The target is a domain of phosphoenolpyruvate synthase, the enzyme that converts pyruvate to phosphoenolpyruvate. The site spans a helix, the exposed edge of a neighbouring sheet and nearby loops.

Target sequence: MLGFRGAGRYISDSFRDCFALECEAVKRVRNDMGLTNVEIMIPFVRTVDQAKAVVEELARQGLKRGENGLKIIMMCEIPSNALLAEQFLEYFDGFSIGSNDMTQLALGLDRDSGVVSELFDERNDAVKALLSMAIRARRNRANMSGFAVRVRPTTKTLPHG

The starting design is a 63-residue minibinder: MSDEKYPMELGFYHDGIPTMYLVADRDINREDIEQIVEVFRDPLPPYLESSDGHLELELEEVD

A model of the two together, with the target as the first chain:
Amino acid sequence: MLGFRGAGRYISDSFRDCFALECEAVKRVRNDMGLTNVEIMIPFVRTVDQAKAVVEELARQGLKRGENGLKIIMMCEIPSNALLAEQFLEYFDGFSIGSNDMTQLALGLDRDSGVVSELFDERNDAVKALLSMAIRARRNRANMSGFAVRVRPTTKTLPHG
Amino acid sequence: MSDEKYPMELGFYHDGIPTMYLVADRDINREDIEQIVEVFRDPLPPYLESSDGHLELELEEVD
């Protein structure tokens, strides 16, 4: 499961056409509908090299960070994101905290195993330490936007009908 | 209904794996969310019939 996630997959040749379609939709939302307050969030960025690669690909698709007010934030959900937070923030405008995935990865937990699921605790000291590193890096960079955590809860966005 | 404002997190998925999200803090009203969803449904060329035949576009609404 973890091997299939990540920015490296969707900038590959096999996914590039799909990624381009997603980028076109984003451009229509921002440029045609005028919703320039909409930001992009990139999940599961493993390394700083991947961060650079995905931001460069977004720019190639016409979604250049800073252009028309575009903010591109990253989900901080892998321990490397917290450990190298300042380096990741050279490429992103801020973090959104993915505390569920951070807990899973920091504690080496596989949610499919009933034996280890009882160890899942976001209040674990290791998890807290990693989250503190991410928050401290964010506070040390002025004008960071996109501080919102989109994990839970959010208001239902589409009514029936 | 009212002009209530919502946070928005709209995920793009391929085989159940997210690639990116559109996000906004509490400044999106219901009508804008509905329009955004329609942009992604129509008229994007479908890539469900890619050369691999295994990739799908999924839109996920955030509760």
């Amino acid at each position: 499961m973890l091997g299939f996630r990540g920015a490296g997959r969707y900038i590959s040749d096999s996914f590039r056409d799909c990624f381009a379609l997603e980028c076109e939709a984003v451009k229509r939302v921002r440029n045609d509908m005028g919703l320039t307050n909409v930001e992009i969030m990139i999940p599961f960025v493993r390394t700083v090299d991947q961060a650079k690669a995905v931001v460069e690909e977004l720019a190639r698709q016409g979604l250049k960070r800073g252009e028309n007010g575009l903010k591109i934030i990253m989900m901080c959900e892998i321990p490397s994101n917290a450990l190298l937070a300042e380096q990741f923030l050279e490429y992103f405008d801020g973090f959104s905290i993915g505390s569920n995935d951070m807990t899973q990865l920091a504690l080496g937990l596989d949610r499919d195993s009933g034996v280890v699921s009882e160890l899942f605790d976001e209040r674990n000291d290791a998890v807290k330490a990693l989250l503190s590193m991410a928050i401290r890096a964010r506070r040390n960079r002025a004008n960071m936007s996109g501080f919102a955590v989109r994990v839970r809860p959010t208001t239902k966005t589409l009514p029936h009908g | 209904m009212s002009d209530e404002k919502y946070p928005m997190e709209l995920g793009f998925y391929h085989d159940g794996i997210p690639t990116m999200y559109l996000v906004a803090d509490r400044d999106i009203n219901r009508e804008d969310i509905e329009q955004i969803v329609e942009v992604f449904r129509d008229p994007l060329p479908p890539y469900l019939e890619s050369s691999d035949g295994h990739l799908e576009l999924e839109l996920e609404e955030v509760d």

The binder's second strand pairs with target E39 and M41, and its helix lies against the target helix. All structures and binding outcomes here are computed predictions, not measurements. Each round replaces binder residues in the parent sequence, the best design up to that point.

## Round 1: Y21E, R30L, D63N

Binder Y21 pairs its backbone with target M41 and rests against M41, P43 and M75, while R30 and D63 have no stable contact. The variant comes out far behind in the prediction. It yields no reliable pose, so there are no contacts to explain the drop.

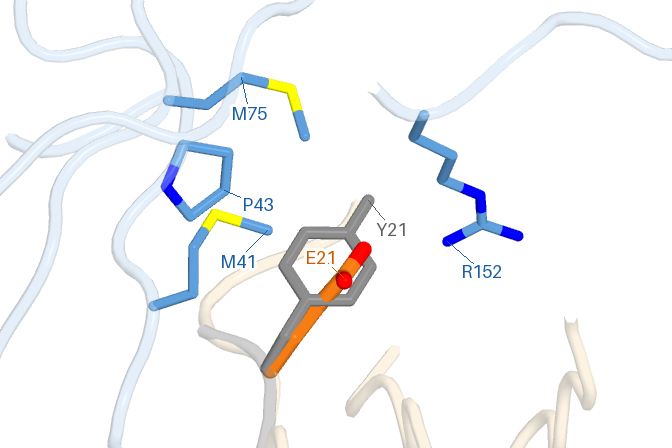
Y21E near target M41, P43, M75 and R152, with the old side chain gray, the new one orange and target residues blue. Only one of the repeated predictions is pictured each time, with dashes for its possible hydrogen bonds; only those that persist from model to model count as bonds in the text.

## Round 2: P7Y

P7, in the binder's first strand, only grazes target R150. Tyrosine comes out ahead in the prediction and enters the parent sequence. Y7 lies against target P153, and the pose shifts, bringing binder M20 onto target I40 and I42. Aromatic rings stack well on proline, which may explain the gain, although the shift could also contribute.

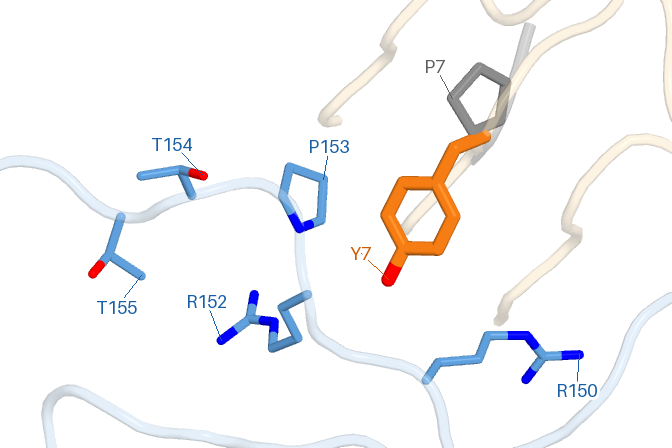
P7Y near target R150, R152, P153, T154 and T155.

## Round 3: Y47F

Binder Y47 touches target C18 and L21 and hydrogen-bonds to the backbone of that helix. The prediction is level, so the parent sequence stays. F47 loses the hydrogen bonding but covers C18, L21 and E22, suggesting that the ring matters more than the hydroxyl.

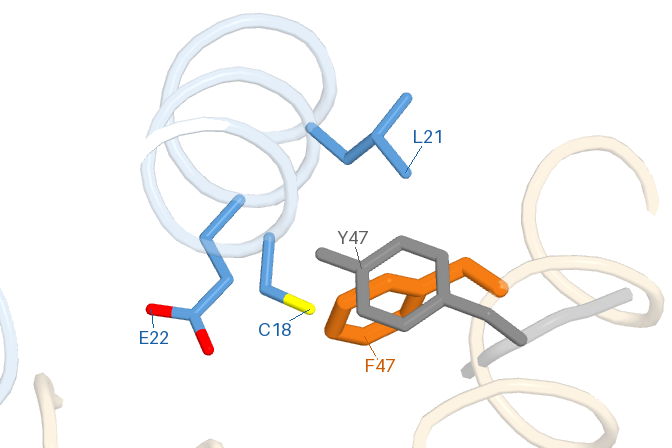
Y47F near target C18, L21 and E22.

## Round 4: H14L, T19N, Q35R

Binder H14 touches target F15 and C18, T19 touches Y10 and F15 and hydrogen-bonds to E22, and Q35 rests on M33. The set comes out even in the prediction and is dropped. N19 hydrogen-bonds to target R9 and E22, L14 makes only glancing contact, and R35 stays on M33. Gains and losses may cancel.

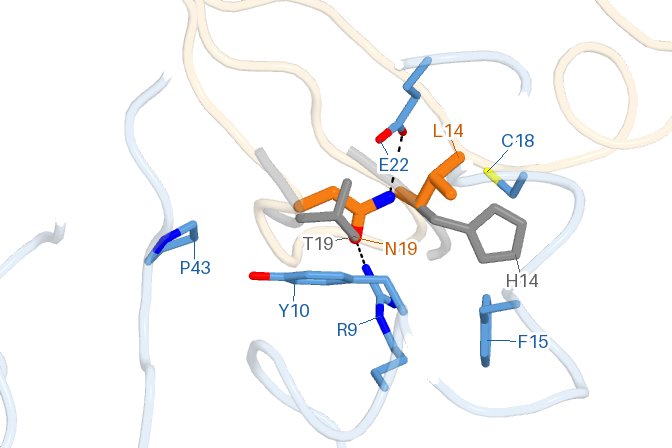
T19N and H14L near target R9, Y10, F15, C18, E22 and P43.

## Round 5: V23S

Binder V23 pairs its backbone with target E39 and sets its side chain against M41. Serine comes out behind in the prediction. The pairing survives, but the M41 contact goes. Valine probably helps by covering the methionine and by favoring strand geometry.

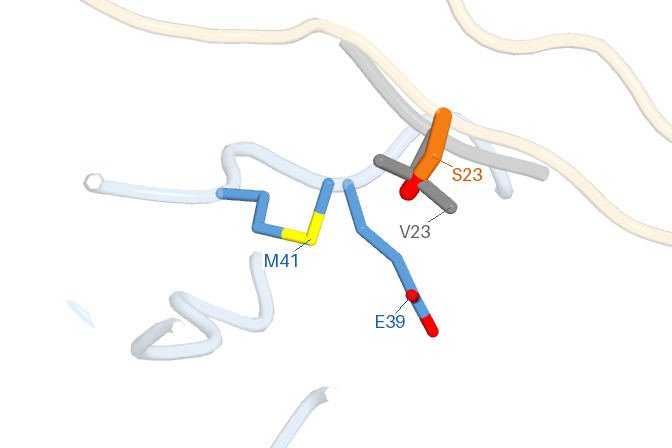
V23S near target E39 and M41.

## Round 6: T19V, Y21E, Q35E

Binder T19 hydrogen-bonds to target E22, Y21 covers M41, P43 and M75, and Q35 touches M33. In the prediction, this combination falls behind. V19 gives up the E22 hydrogen bond and reaches target F19, while E35 keeps M33. E21 forms a salt bridge with R152 but leaves P43 and M75. The new charge pair may not repay those losses, though no replacement is isolated.

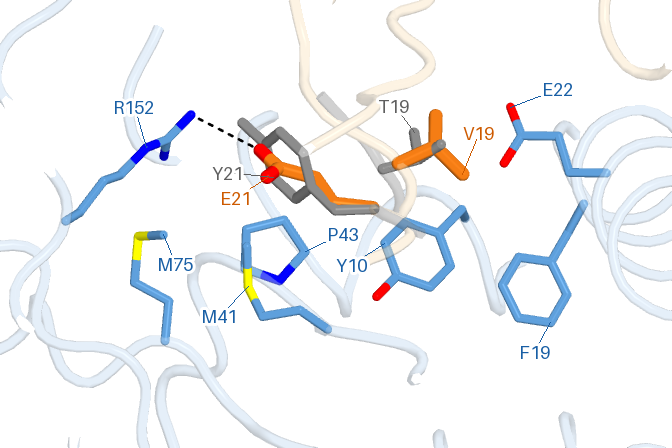
Y21E and T19V near target Y10, F19, E22, M41, P43, M75 and R152.

## Round 7: I17L

Binder I17 leans on target F4 and R5. Leucine makes no real difference to the prediction and is not kept. L17 touches only R5, so the F4 contact appears dispensable.

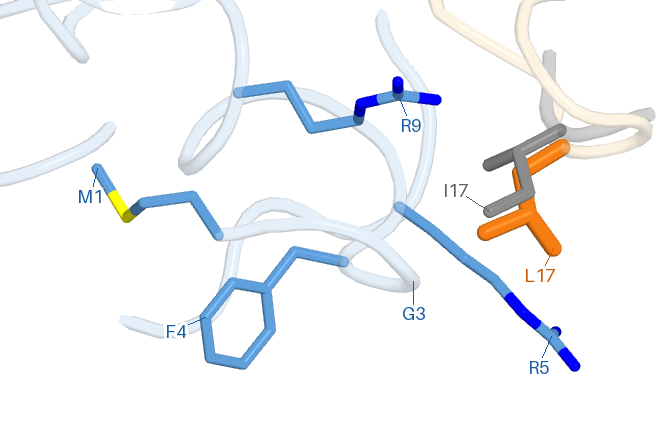
I17L near target M1, G3, F4, R5 and R9.

## Round 8: F12V, V39I, P43V

Binder F12 touches target E22 and V26. In the binder helix, V39 meets target R28 and M33, and P43 just brushes R28. Together the replacements come out ahead in the prediction, and all three join the parent sequence.

V12 retains only E22, but I39 adds target V29, and V43 settles against L21, E24, A25 and R28. Tighter nonpolar packing between the helices is a plausible cause. Removing proline may also steady the binder helix, but the credit belongs to the group.

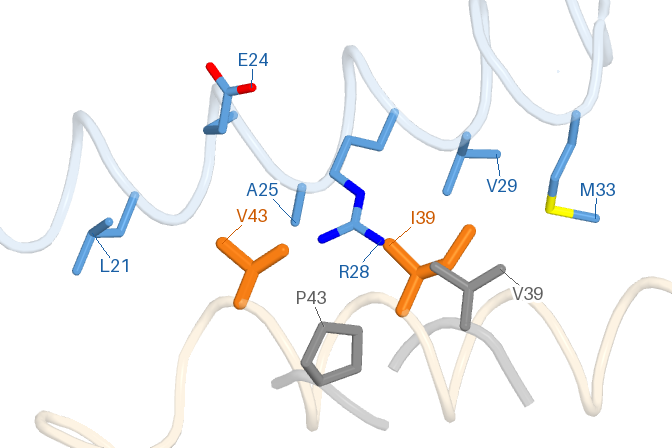
V39I and P43V near target L21, E24, A25, R28, V29 and M33.

## Round 9: E9N, I39V, L57E

Binder E9 touches target M41 and forms a salt bridge with R152, I39 covers R28, V29 and M33, and L57 has no lasting target contact. The prediction puts the variant behind. N9 loses the salt bridge, V39 trades M33 for A25, and E57 stays off the target. Poorer packing or a less stable binder fold could be responsible.

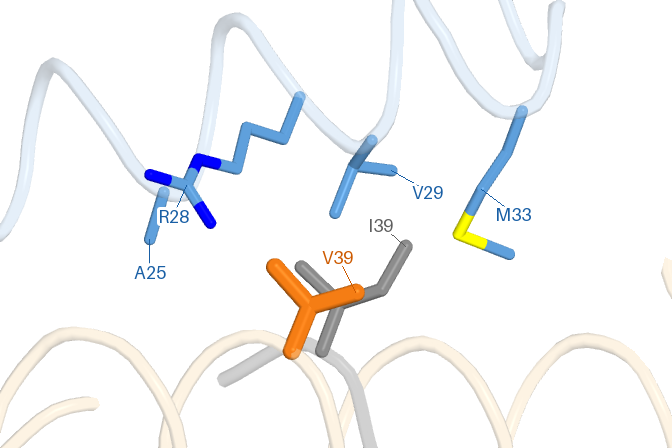
I39V near target A25, R28, V29 and M33.

## Round 10: E9K, I17E, Q35E

Binder E9 pairs with target R152, I17 touches F4 and R5, and Q35 lies on M33. These replacements finish level in the prediction and are set aside. K9 keeps M41 without the salt bridge, E17 forms one with R5, and E35 remains on M33. Either the R152 pairing matters little or the new one compensates.

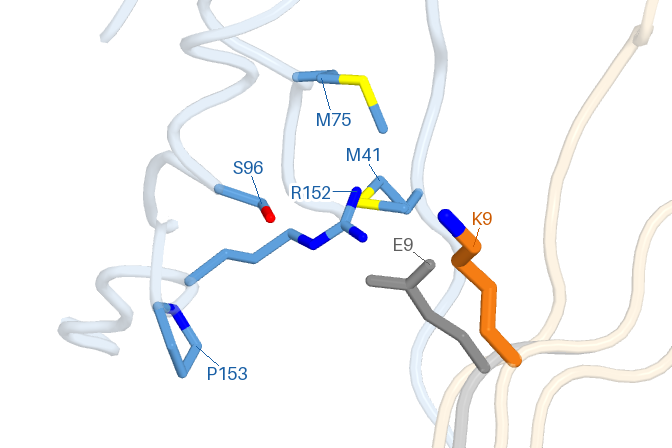
E9K near target M41, M75, S96, R152 and P153.

## Round 11: D32Y, I39W, E58Q

Binder D32 touches target M33 and L35, I39 sits against R28, V29 and M33, and E58 skims T154 and K156. This design comes out behind in the prediction. Y32 keeps only L35, W39 keeps only R28, and Q58 remains marginal. Binder D42 also loses its salt bridge to target R28. The large rings may fit poorly between the helices.

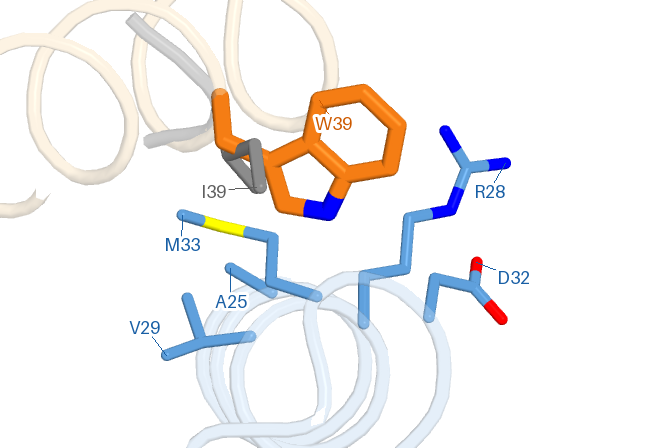
I39W near target A25, R28, V29, D32 and M33.

## Round 12: Q35E

Binder Q35 rests on target M33. With glutamate the prediction is essentially unchanged, and the parent sequence stands. E35 makes the same contact, probably through the short carbon chain both residues share.

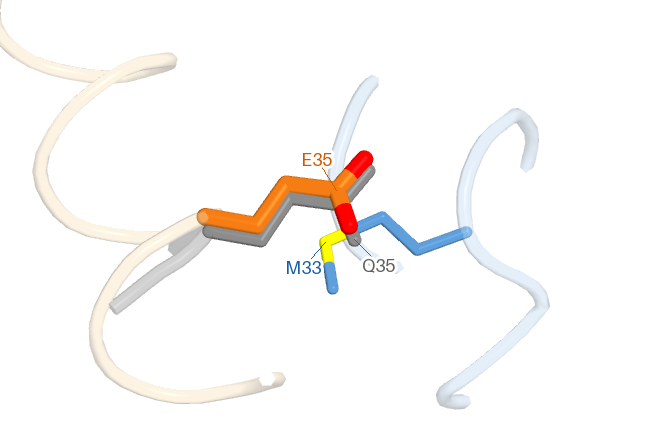
Q35E beside target M33.

## Round 13: D25N, I36K, E60L

Binder D25 forms a salt bridge with target R150, I36 nestles among V29, M33 and L35, and E60 touches P153. The prediction places this set far behind. The pose shifts: K36 turns to target N37 and V38, and binder L22 loses target V29 and V38. N25 hydrogen-bonds to E39, while L60 keeps P153. Putting a charge into a hydrophobic cluster is the likeliest cause, though it is not tested alone.

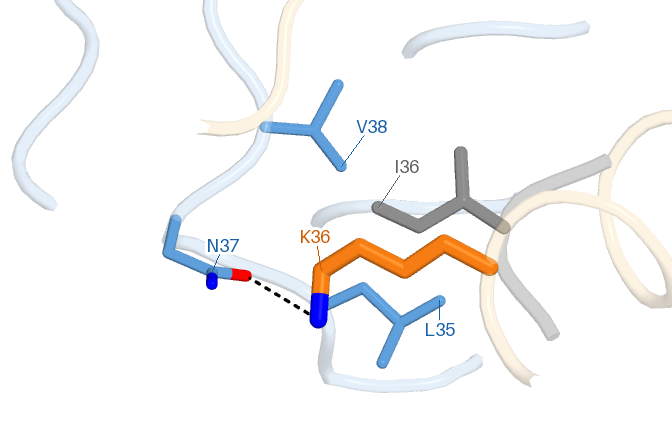
I36K near target L35, N37 and V38, with the old binder laid onto the new pose.

## Round 14: I17L

In the current parent sequence, I17 still touches target F4 and R5. Leucine again comes out even in the prediction and is left out. L17 touches R5 and R9, further suggesting a tolerant position.

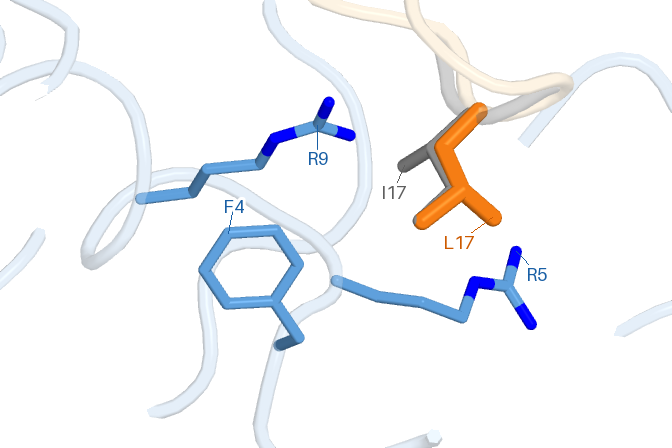
I17L near target F4, R5 and R9.

## Round 15: H14L, T19V, Q35E

Binder H14 touches target F15 and C18, T19 hydrogen-bonds to Y10 and E22, and Q35 meets M33. The trio comes out ahead in the prediction and is carried forward.

V19 exchanges those hydrogen bonds for packing against target F15, C18 and F19. L14 moves to S14, E35 stays on M33, and binder M20 gains target C23 and I42. Since Q35E alone was neutral, the other two probably supply the gain by favoring nonpolar packing. Each appeared earlier in a set that did not improve, so context may matter.

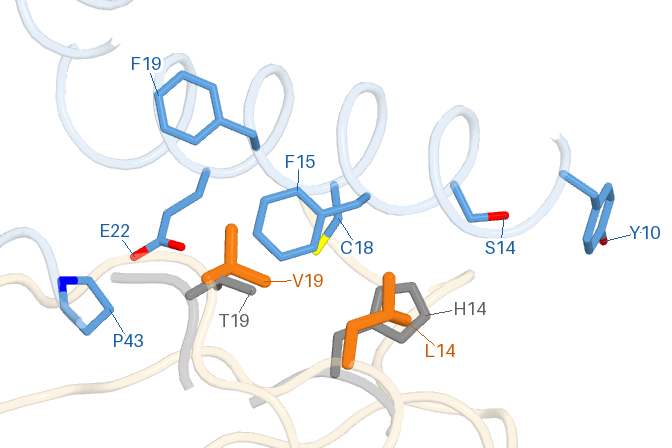
T19V and H14L near target Y10, S14, F15, C18, F19, E22 and P43.

## Round 16: L14F, F40M, E61N

Binder L14 touches target S14, F40 covers E22 and A25, and E61 has no stable contact. Here the variant ends up behind in the prediction. F14 only grazes C18, M40 keeps just A25, and N61 stays away from the target. Binder V19 also loses target C18, so thinner coverage of the helix may be the cost.

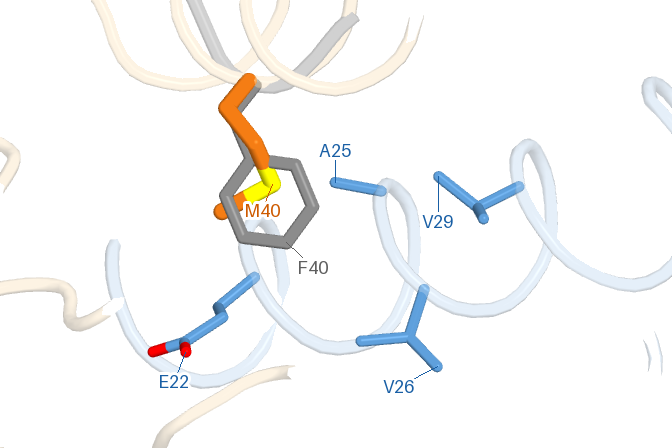
F40M near target E22, A25, V26 and V29.

## Round 17: Y21E, D25K, Y47F

Binder Y21 covers target M41, P43 and M75, D25 pairs with R150, and Y47 lies along S14, D17, C18 and L21. The prediction comes out level, leaving the parent sequence in place. E21 keeps only M41, including the backbone pairing, K25 forms a salt bridge with E39, and F47 preserves the tyrosine's contacts. Y21E is therefore tolerable in this setting, perhaps because the new salt bridge offsets it.

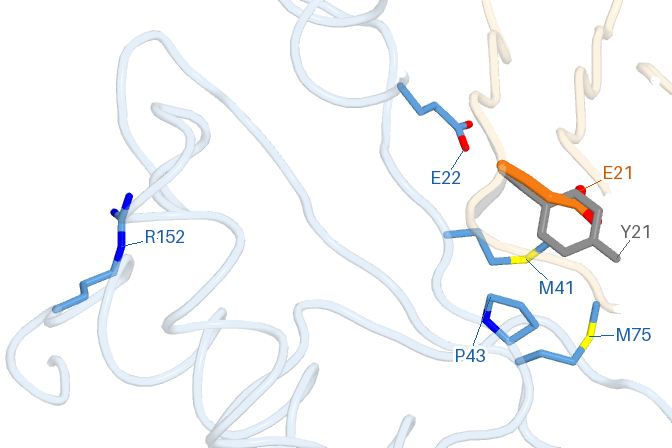
Y21E near target E22, M41, P43, M75 and R152.

## What the target favors

The best design, from round 15, carries P7Y, F12V, H14L, T19V, Q35E, V39I and P43V. It comes out far ahead of the start in the prediction, with a confidently modelled interface.

Final sequence: MSDEKYYMELGVYLDGIPVMYLVADRDINREDIEEIVEIFRDVLPPYLESSDGHLELELEEVD

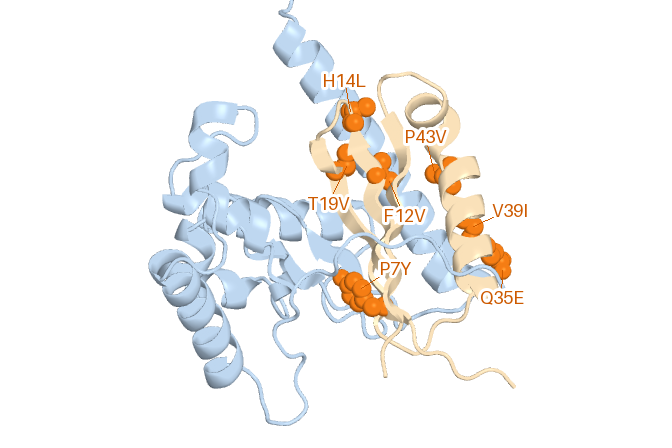
The final complex, with the target pale blue, the binder pale orange and side chains that differ from the start as orange spheres.

The predictions favor a binder strand paired with target E39 and M41 through positions 23 and 21, with valine at 23 covering M41. Tyrosine is the safer choice at 21, although glutamate is tolerated in one combination. On the strand's other face, binder M20 and L22 supply hydrophobic contact, and V19, alongside L14, suits the patch around target F15, C18 and F19. Tyrosine at binder position 7 is favored beside target P153.

Along the target helix, the predictions favor branched nonpolar side chains at binder positions 36, 39 and 43, and aromatic rings at 40 and 47. Positions 17 and 35 appear permissive, and the salt bridges at 9 and 25 can be traded for others.

Serine at binder position 23 is the clearest thing to avoid. Lysine at 36, bulky rings at 14, 32 or 39, and methionine at 40 also look unfavorable, though each was tested only with other replacements.